Target, the epsilon subunit of F0F1 ATP synthase from Thermosipho (possibly one domain of it): MRLKIYYPNGLYFDKEVDIVTVRTEVGEMGILKDRAPIIAKLKVDKVIAKKNDEKFEYIVDDGFLHCDGENVIIITEDVKDEINPHEYLGG

Starting binder, a nanobody (VHH): QVQLQESGGGLVQAGGSLRLSCAASGSISNIELMGWYRQAPGKQREFVAISHETIPLYAGSVKGRFTISRDNAKNTVYLQMNSLEPEDTAVYYCNVIVSRNGYWGQGTQVTVSA

Here is the predicted structure of the unmutated complex.
């Protein structure tokens, strides 16, 4: 399935992935191909995507997720690459 | 390369309605997203509404009161704002994503008086 992450300045991420894990107002959610269509409000938290052994981690600001079974569309006010939190805390 | 023209702002009494328009012109090949953000004095810019294809998404504070719509033939997005409250007072900015790049309008002032 295709993950696209949009923010106001454009398309931040556009890749084929196997699973997307997000944090919504109602809890953590894992999205696989052929999931029933869903719209969910995202928390300010991590979005994790995996393709085989490759992992993509981003922190999104307030936003929305729309899934149609083939595409996972995230629309957020801001997005940034999350690199190892221990590095951020310990320098 | 892409220009946005916003219109429809102004002064309105609480409970009133306004309709914002944003027309995109220039090198337009594929509009992926069209939407609205707003910024009140002393606050950060916030999401209001966005249209992805035919699917509308709304901030919780405006859901049920605001309606976003698109006219793809005119490359124009609209925001119908009903039941306006003083807290809706802000500069409203059109935002569009065309060919994977984001563009902003100049902003239009909406002022809601008690």

The site on the target combined strand residues (Tyr6, Tyr7, Gly10, Leu11, Ile39, Phe64, His66, Ile73 and Ile75) with loop residues (Pro8, Asn9 and Glu77). The nanobody's CDR1 lay against Tyr6 and Ile75, CDR2 covered the largely hydrophobic patch around Phe64, and CDR3 followed the stretch from Tyr6 to Leu11. Framework residues reached Pro8, Asn9, Phe64 and Glu77.

All structures and changes in binding described here came from computation, and none was measured. Each step mutated the reference, the best design up to that point, and was compared with it. Residues are numbered sequentially along each chain, without an antibody numbering scheme.

## Step 1: Glu32Asp and Arg100Lys

Under Glu32Asp and Arg100Lys together, predicted binding was essentially unaffected. In CDR1, the shorter Asp32 still touched the target's Tyr6 but lost the hydrogen bond that glutamate had made to it. In CDR3, Lys100 kept the backbone hydrogen bond and packing with the target's Leu11 but gave up the salt bridge to Asp14. Neither lost interaction seemed to matter much, and the starting design remained the reference.

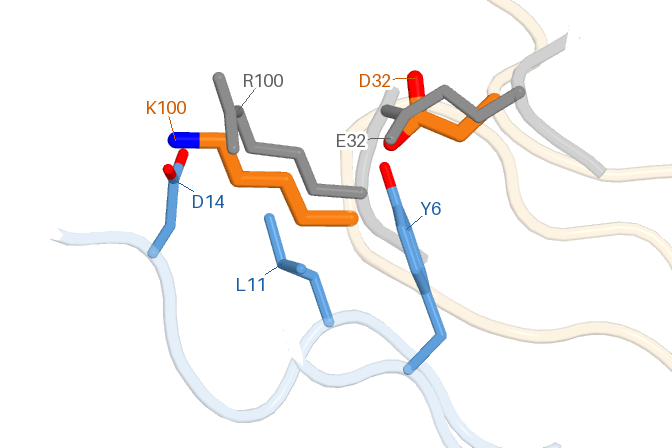
Glu32Asp and Arg100Lys near the target's Tyr6, Leu11 and Asp14, with old side chains gray, new ones orange and target residues blue. Here and below, any dashes link polar atoms that lie close in one sampled model; the text counts only contacts that most of the models share.

## Step 2: Ile28Thr

For Ile28Thr, the bottom line was no real change in predicted binding. Neither side chain at this CDR1 position made lasting contact with the target, which probably explains why a smaller, more polar residue made no difference. The mutation was not kept.

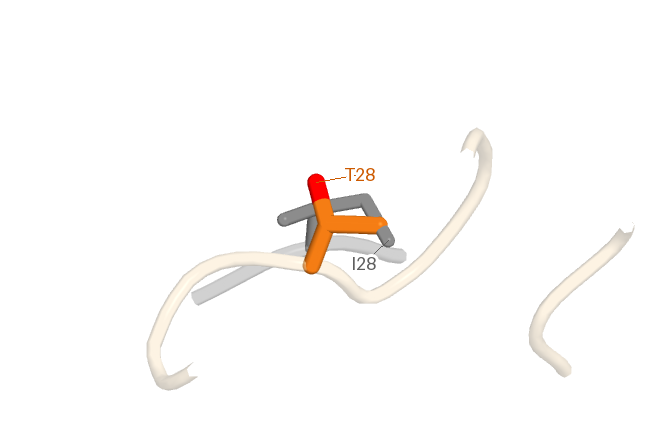
Ile28Thr, with no target residue near enough to be drawn.

## Step 3: His52Glu and Leu57Tyr

Relative to the reference, the design with His52Glu and Leu57Tyr was predicted to bind better. In CDR2, His52 had rested against the target's Ile73, whereas Glu52 formed a hydrogen bond with His66, a natural partner for a carboxylate. Leu57 had touched the target's Ile39 and Phe64, and the broader Tyr57 ring lay against Phe64 and Ile75. Elsewhere, the binder's Tyr37 lost contact with Glu77, and its Ile55 with His66.

Either the new hydrogen bond or the aromatic packing could have helped, and this step could not separate them. Both mutations were carried forward in the new reference.

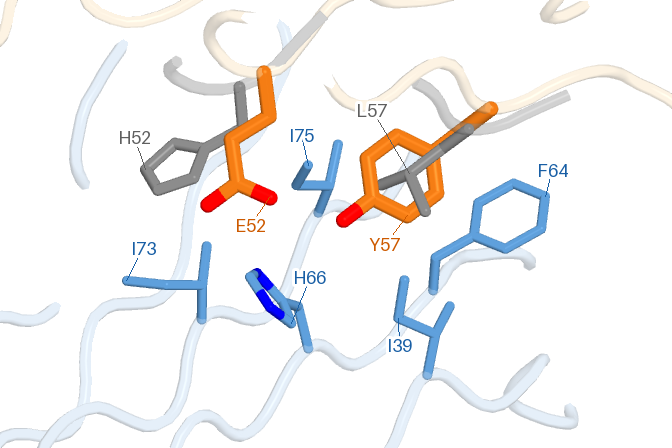
His52Glu and Leu57Tyr with the target's Ile39, Phe64, His66, Ile73 and Ile75.

## Step 4: Gly102Tyr

With Gly102Tyr, predicted affinity worsened sharply. Gly102 in CDR3 had made a backbone-to-backbone hydrogen bond with the target's Asn9, and the variant could not be placed reliably on the target. Glycine allows close approach and unusual backbone angles, so a tyrosine may have crowded the target's loop or distorted CDR3. Glycine stayed.

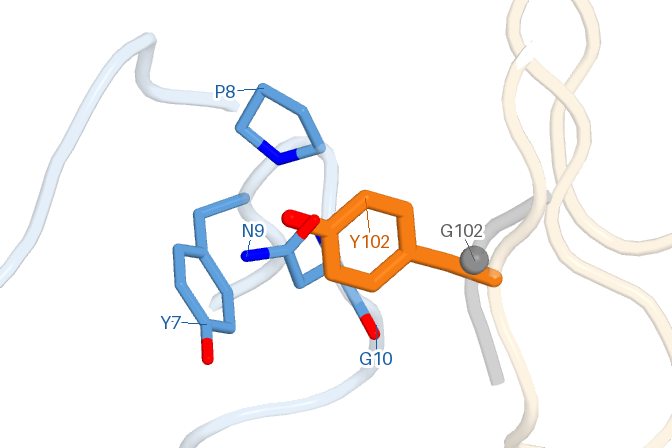
Gly102Tyr laid onto the earlier design's pose, beside the target's Tyr7, Pro8, Asn9 and Gly10.

## Step 5: Ile97Phe

The predicted effect of Ile97Phe on binding was strongly unfavorable. Ile97 in CDR3 had nestled against the target's Tyr6 and Gly10, while the phenylalanine variant yielded no dependable binding arrangement. Both residues are hydrophobic, so the rigid ring was probably the wrong size or shape for the space. The mutation was dropped.

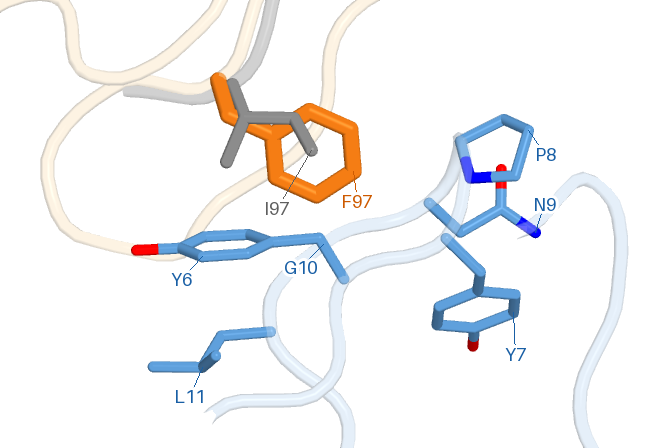
Ile97Phe laid onto the earlier design's pose, with the target's residues from Tyr6 to Leu11.

## Step 6: Glu52His and Arg100Glu

Glu52His and Arg100Glu made the binder less sticky toward the target in the prediction. Restoring His52 exchanged the hydrogen bond to the target's His66 for packing on Ile73. Glu100 retained the contacts with Leu11 but put a negative charge near the target's Asp14, where arginine had formed a salt bridge.

The binder's Ile55 regained contact with His66 and its Tyr57 formed a hydrogen bond there, apparently without making up the loss. Charge repulsion, the change at position 52 or both could have been responsible. Neither mutation was kept.

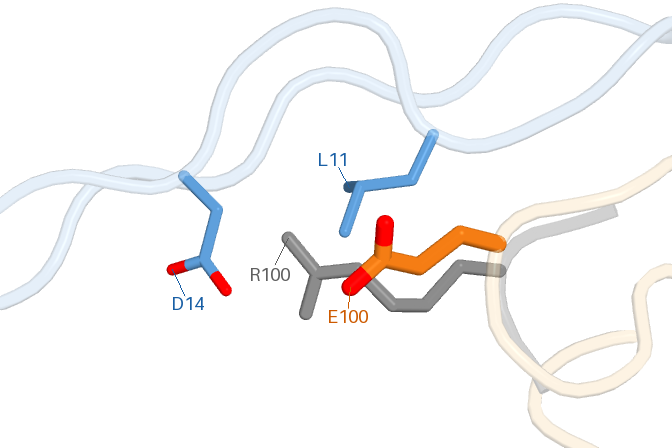
Arg100Glu next to the target's Leu11 and Asp14.

## Step 7: Tyr57Lys and Gly102Gln

Under Tyr57Lys and Gly102Gln, predicted binding was far worse, and no trustworthy complex emerged. Lysine put a charge where the binder's Tyr57 had covered the target's nonpolar Phe64 and Ile75. Glutamine added a side chain where Gly102 had bonded to the backbone of Asn9. Step 4 made the glycine replacement a plausible cause, but the blame could not be divided. Both were discarded.

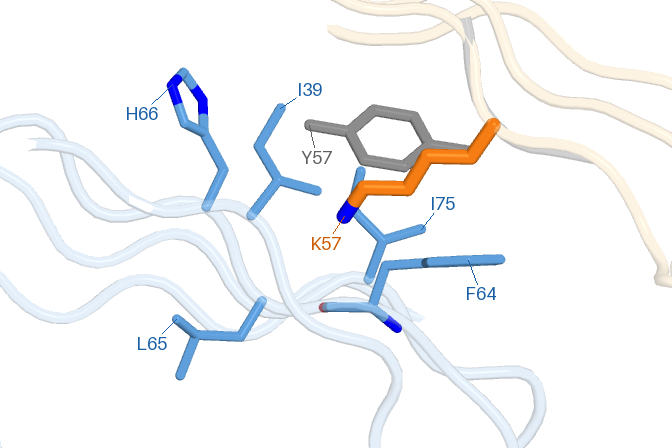
Tyr57Lys laid onto the earlier design's pose, near the target's Ile39, Phe64, Leu65, His66 and Ile75.

## Step 8: Arg100Lys

Tried alone, Arg100Lys came down to about the same predicted binding. Lysine again preserved the backbone bond and packing with the target's Leu11 while losing contact with Asp14, and the binder's Ile55 picked up contact with His66. As in step 1, the salt bridge appeared dispensable, perhaps because charge pairs must compete with water. The reference did not change.

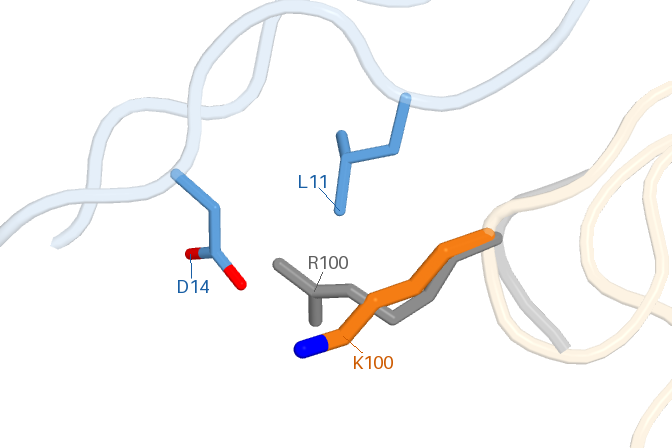
Arg100Lys beside the target's Leu11 and Asp14.

## Step 9: Ile97Leu

Compared with the reference, Ile97Leu was expected to bind far worse. Leucine touched the same target residues, Tyr6 and Gly10, so the contacts did not explain the drop. Isoleucine branches nearer the backbone and favors an extended conformation, and the results for both leucine and phenylalanine suggested that this particular shape mattered. Ile97 was retained.

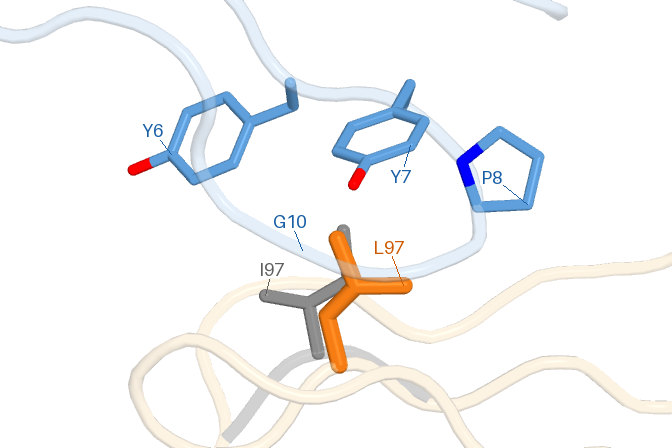
Ile97Leu with the target's Tyr6, Tyr7, Pro8 and Gly10.

## Step 10: Asn95Ser

With Asn95Ser, computed affinity fell steeply. Asn95, at the base of CDR3, had packed against the target's Pro8 and donated a hydrogen bond to its backbone. The serine variant had no reliable placement on the target. Serine can also form hydrogen bonds, but it was probably too short to take over from the amide, and it was not adopted.

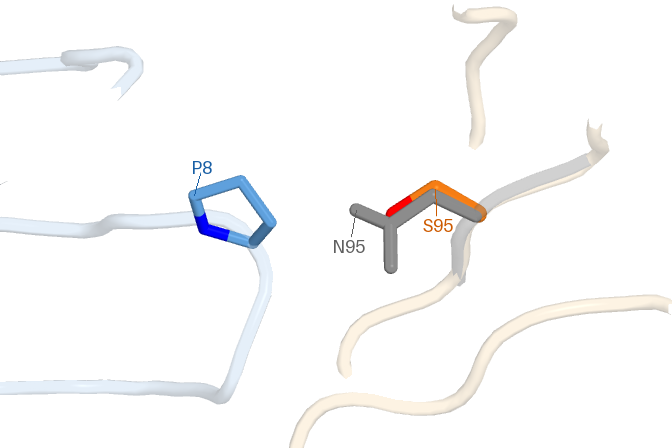
Asn95Ser laid onto the earlier design's pose, next to the target's Pro8.

## Step 11: Leu33Met

Leu33Met had a strongly unfavorable effect on predicted binding. Leu33 in CDR1 had spanned the target's Tyr6 and Ile75, whereas methionine touched only Tyr6. The interface also rearranged, with the binder's Glu32 leaving Tyr6 and its Phe47 no longer packing on Glu77. The binder's Glu52 gained packing and a hydrogen bond with Tyr6, plus a salt bridge to the target's Lys4.

These new polar contacts did not appear to compensate, suggesting that leucine's branched shape helped seat the binder. Leucine stayed.

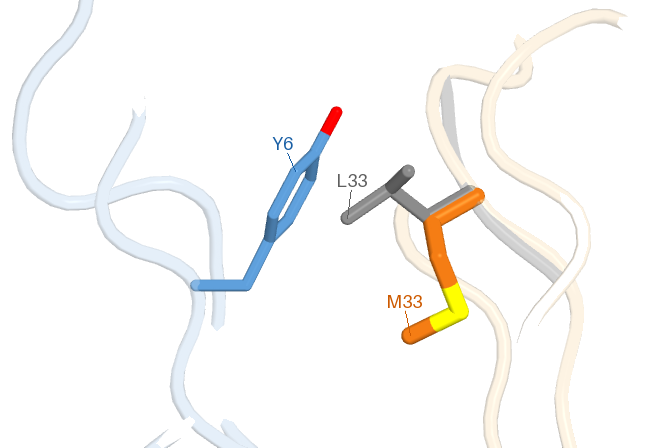
Leu33Met near the target's Tyr6, with the old binder laid onto the new pose.

## Step 12: Asn95Tyr

Asn95Tyr left the binder much less sticky in the model, with no convincing bound structure. The large ring probably could not reproduce asparagine's snug fit and hydrogen bond at the target's Pro8. Together with step 10, this suggested that position 95 needed a polar group of just the right reach. The mutation was rejected.

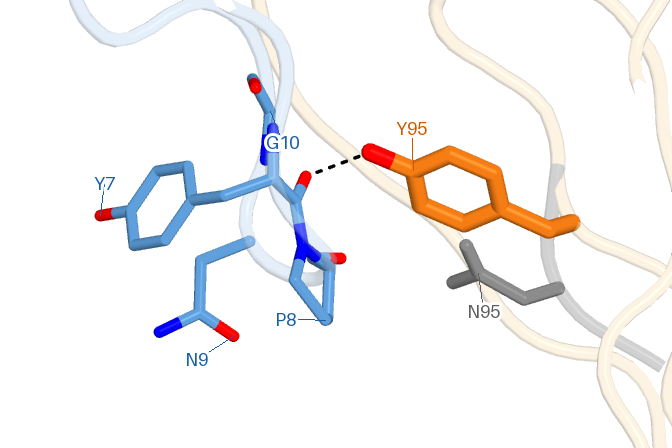
Asn95Tyr with the target's Tyr7, Pro8, Asn9 and Gly10.

## Step 13: Arg100Gly

Under Arg100Gly, predicted binding was better. Glycine gave up the packing against the target's Leu11 and Asp14, along with the salt bridge, and kept only the backbone hydrogen bond to Leu11. The contacts alone did not account for the gain. Glycine may have let CDR3 settle more comfortably, or avoided the cost of immobilizing a long side chain. This design became the reference.

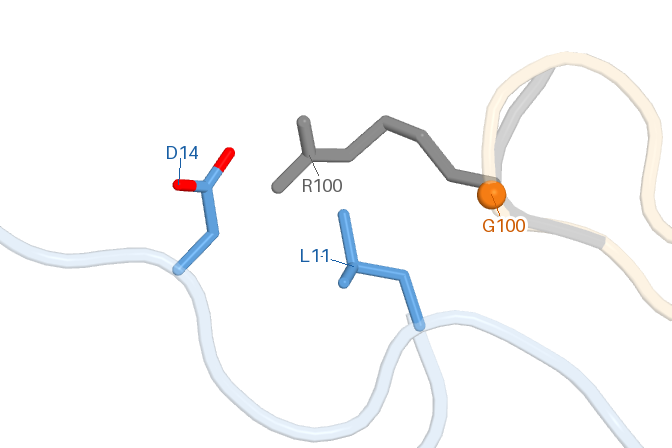
Arg100Gly beside the target's Leu11 and Asp14.

## Step 14: Leu33Val

The upshot of Leu33Val was poorer predicted binding, though the drop was smaller than methionine had caused earlier. The shorter valine still touched the target's Tyr6 but lost Ile75, which the binder's Glu52 now contacted. Both replacements at position 33 had lost Ile75, supporting the idea that leucine was valuable for bridging it to Tyr6. Valine was not kept.

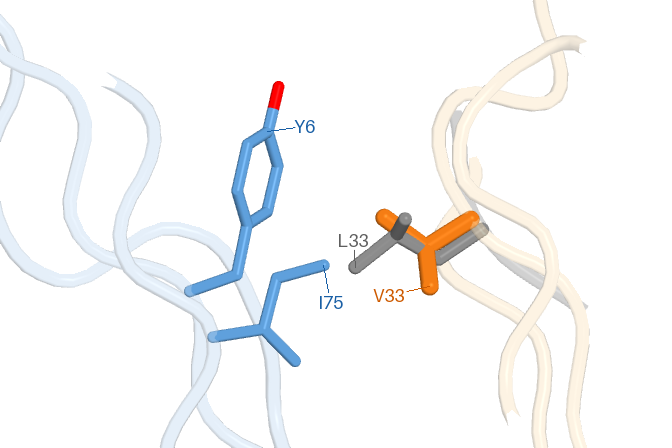
Leu33Val with the target's Tyr6 and Ile75.

## Step 15: Glu52Asp and Gly100Gln

Against the reference, the design with Glu52Asp and Gly100Gln was predicted to bind far worse. In the reference, Glu52 both hydrogen-bonded to the target's His66 and touched Ile73. Aspartate, with the same charge but one carbon fewer, made no stable contact. Gln100 kept the backbone bond to the target's Leu11 and added packing there.

Lost reach at position 52 was a plausible cause, but removing Gly100 may also have undone the gain of step 13. Neither mutation was carried forward.

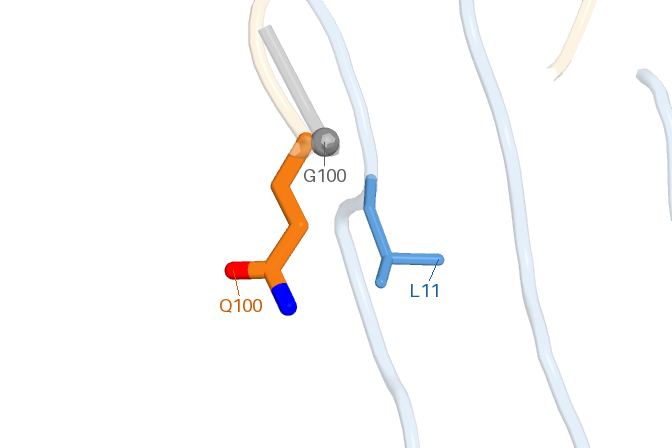
Gly100Gln next to the target's Leu11.

## Step 16: Glu52His

With Glu52His alone, predicted affinity worsened. Histidine kept the contact with the target's Ile73 but lost the hydrogen bond to His66. This isolated a benefit of glutamate, probably from that bond, and supported a role for it in step 3. It also meant that the decline in step 6 need not have come from charge repulsion. Glu52 stayed.

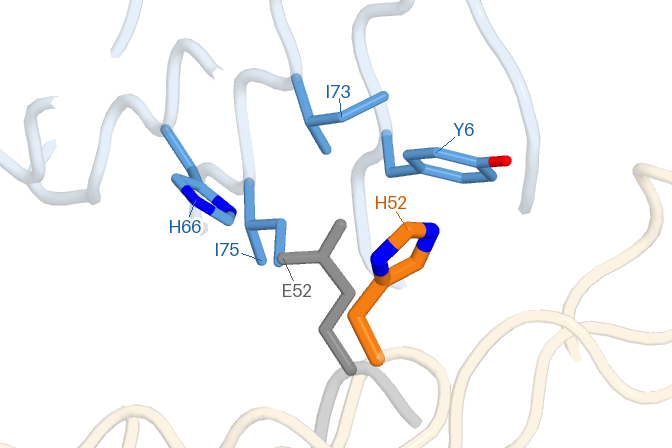
Glu52His among the target's Tyr6, His66, Ile73 and Ile75.

## Final design

The best design overall came from step 13 and carried His52Glu, Leu57Tyr and Arg100Gly. It was predicted to bind far better than the starting nanobody, with moderate confidence in the modelled interface.

Final sequence: QVQLQESGGGLVQAGGSLRLSCAASGSISNIELMGWYRQAPGKQREFVAISEETIPYYAGSVKGRFTISRDNAKNTVYLQMNSLEPEDTAVYYCNVIVSGNGYWGQGTQVTVSA

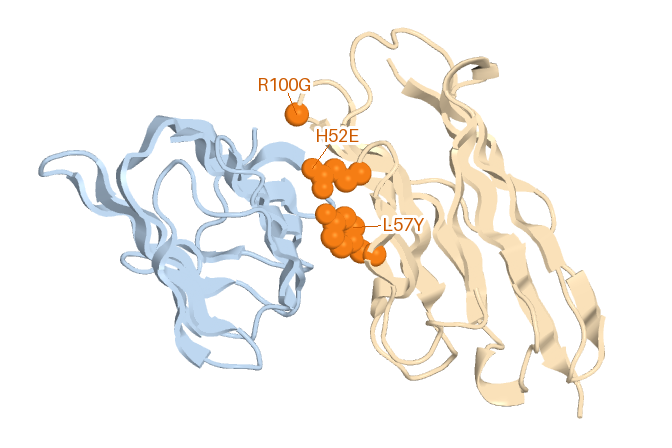
The whole final complex, with the target pale blue, the binder pale orange and the side chains that differ from the start as orange spheres.

## What the target wants

The predictions favored a close fit between CDR3 and the target's stretch from Tyr6 to Leu11. That meant the amide of Asn95 at Pro8, the branched Ile97 against Tyr6 and Gly10, and Gly102 bonding to the backbone of Asn9. At binder position 100, glycine with only a backbone bond to Leu11 did best, and a salt bridge to Asp14 was unnecessary.

On the neighboring strands, the predictions favored Leu33 spanning the target's Tyr6 and Ile75, and Glu52 reaching His66. Tyr57 made a chemically sensible cover for Phe64 and Ile75, although its contribution was never isolated. The binder's Tyr37, Phe47, Ile50, Ile55 and Trp104 also contacted the target but were never varied, while positions 28 and 32 tolerated the mutations tried.

The changes to avoid, on these predictions, were bulk at position 102, a shorter or bulkier residue at 95, loss of the His66 bond at 52, and seemingly mild hydrophobic swaps at 33 and 97. Exact shape and reach appeared to count for more than added contacts.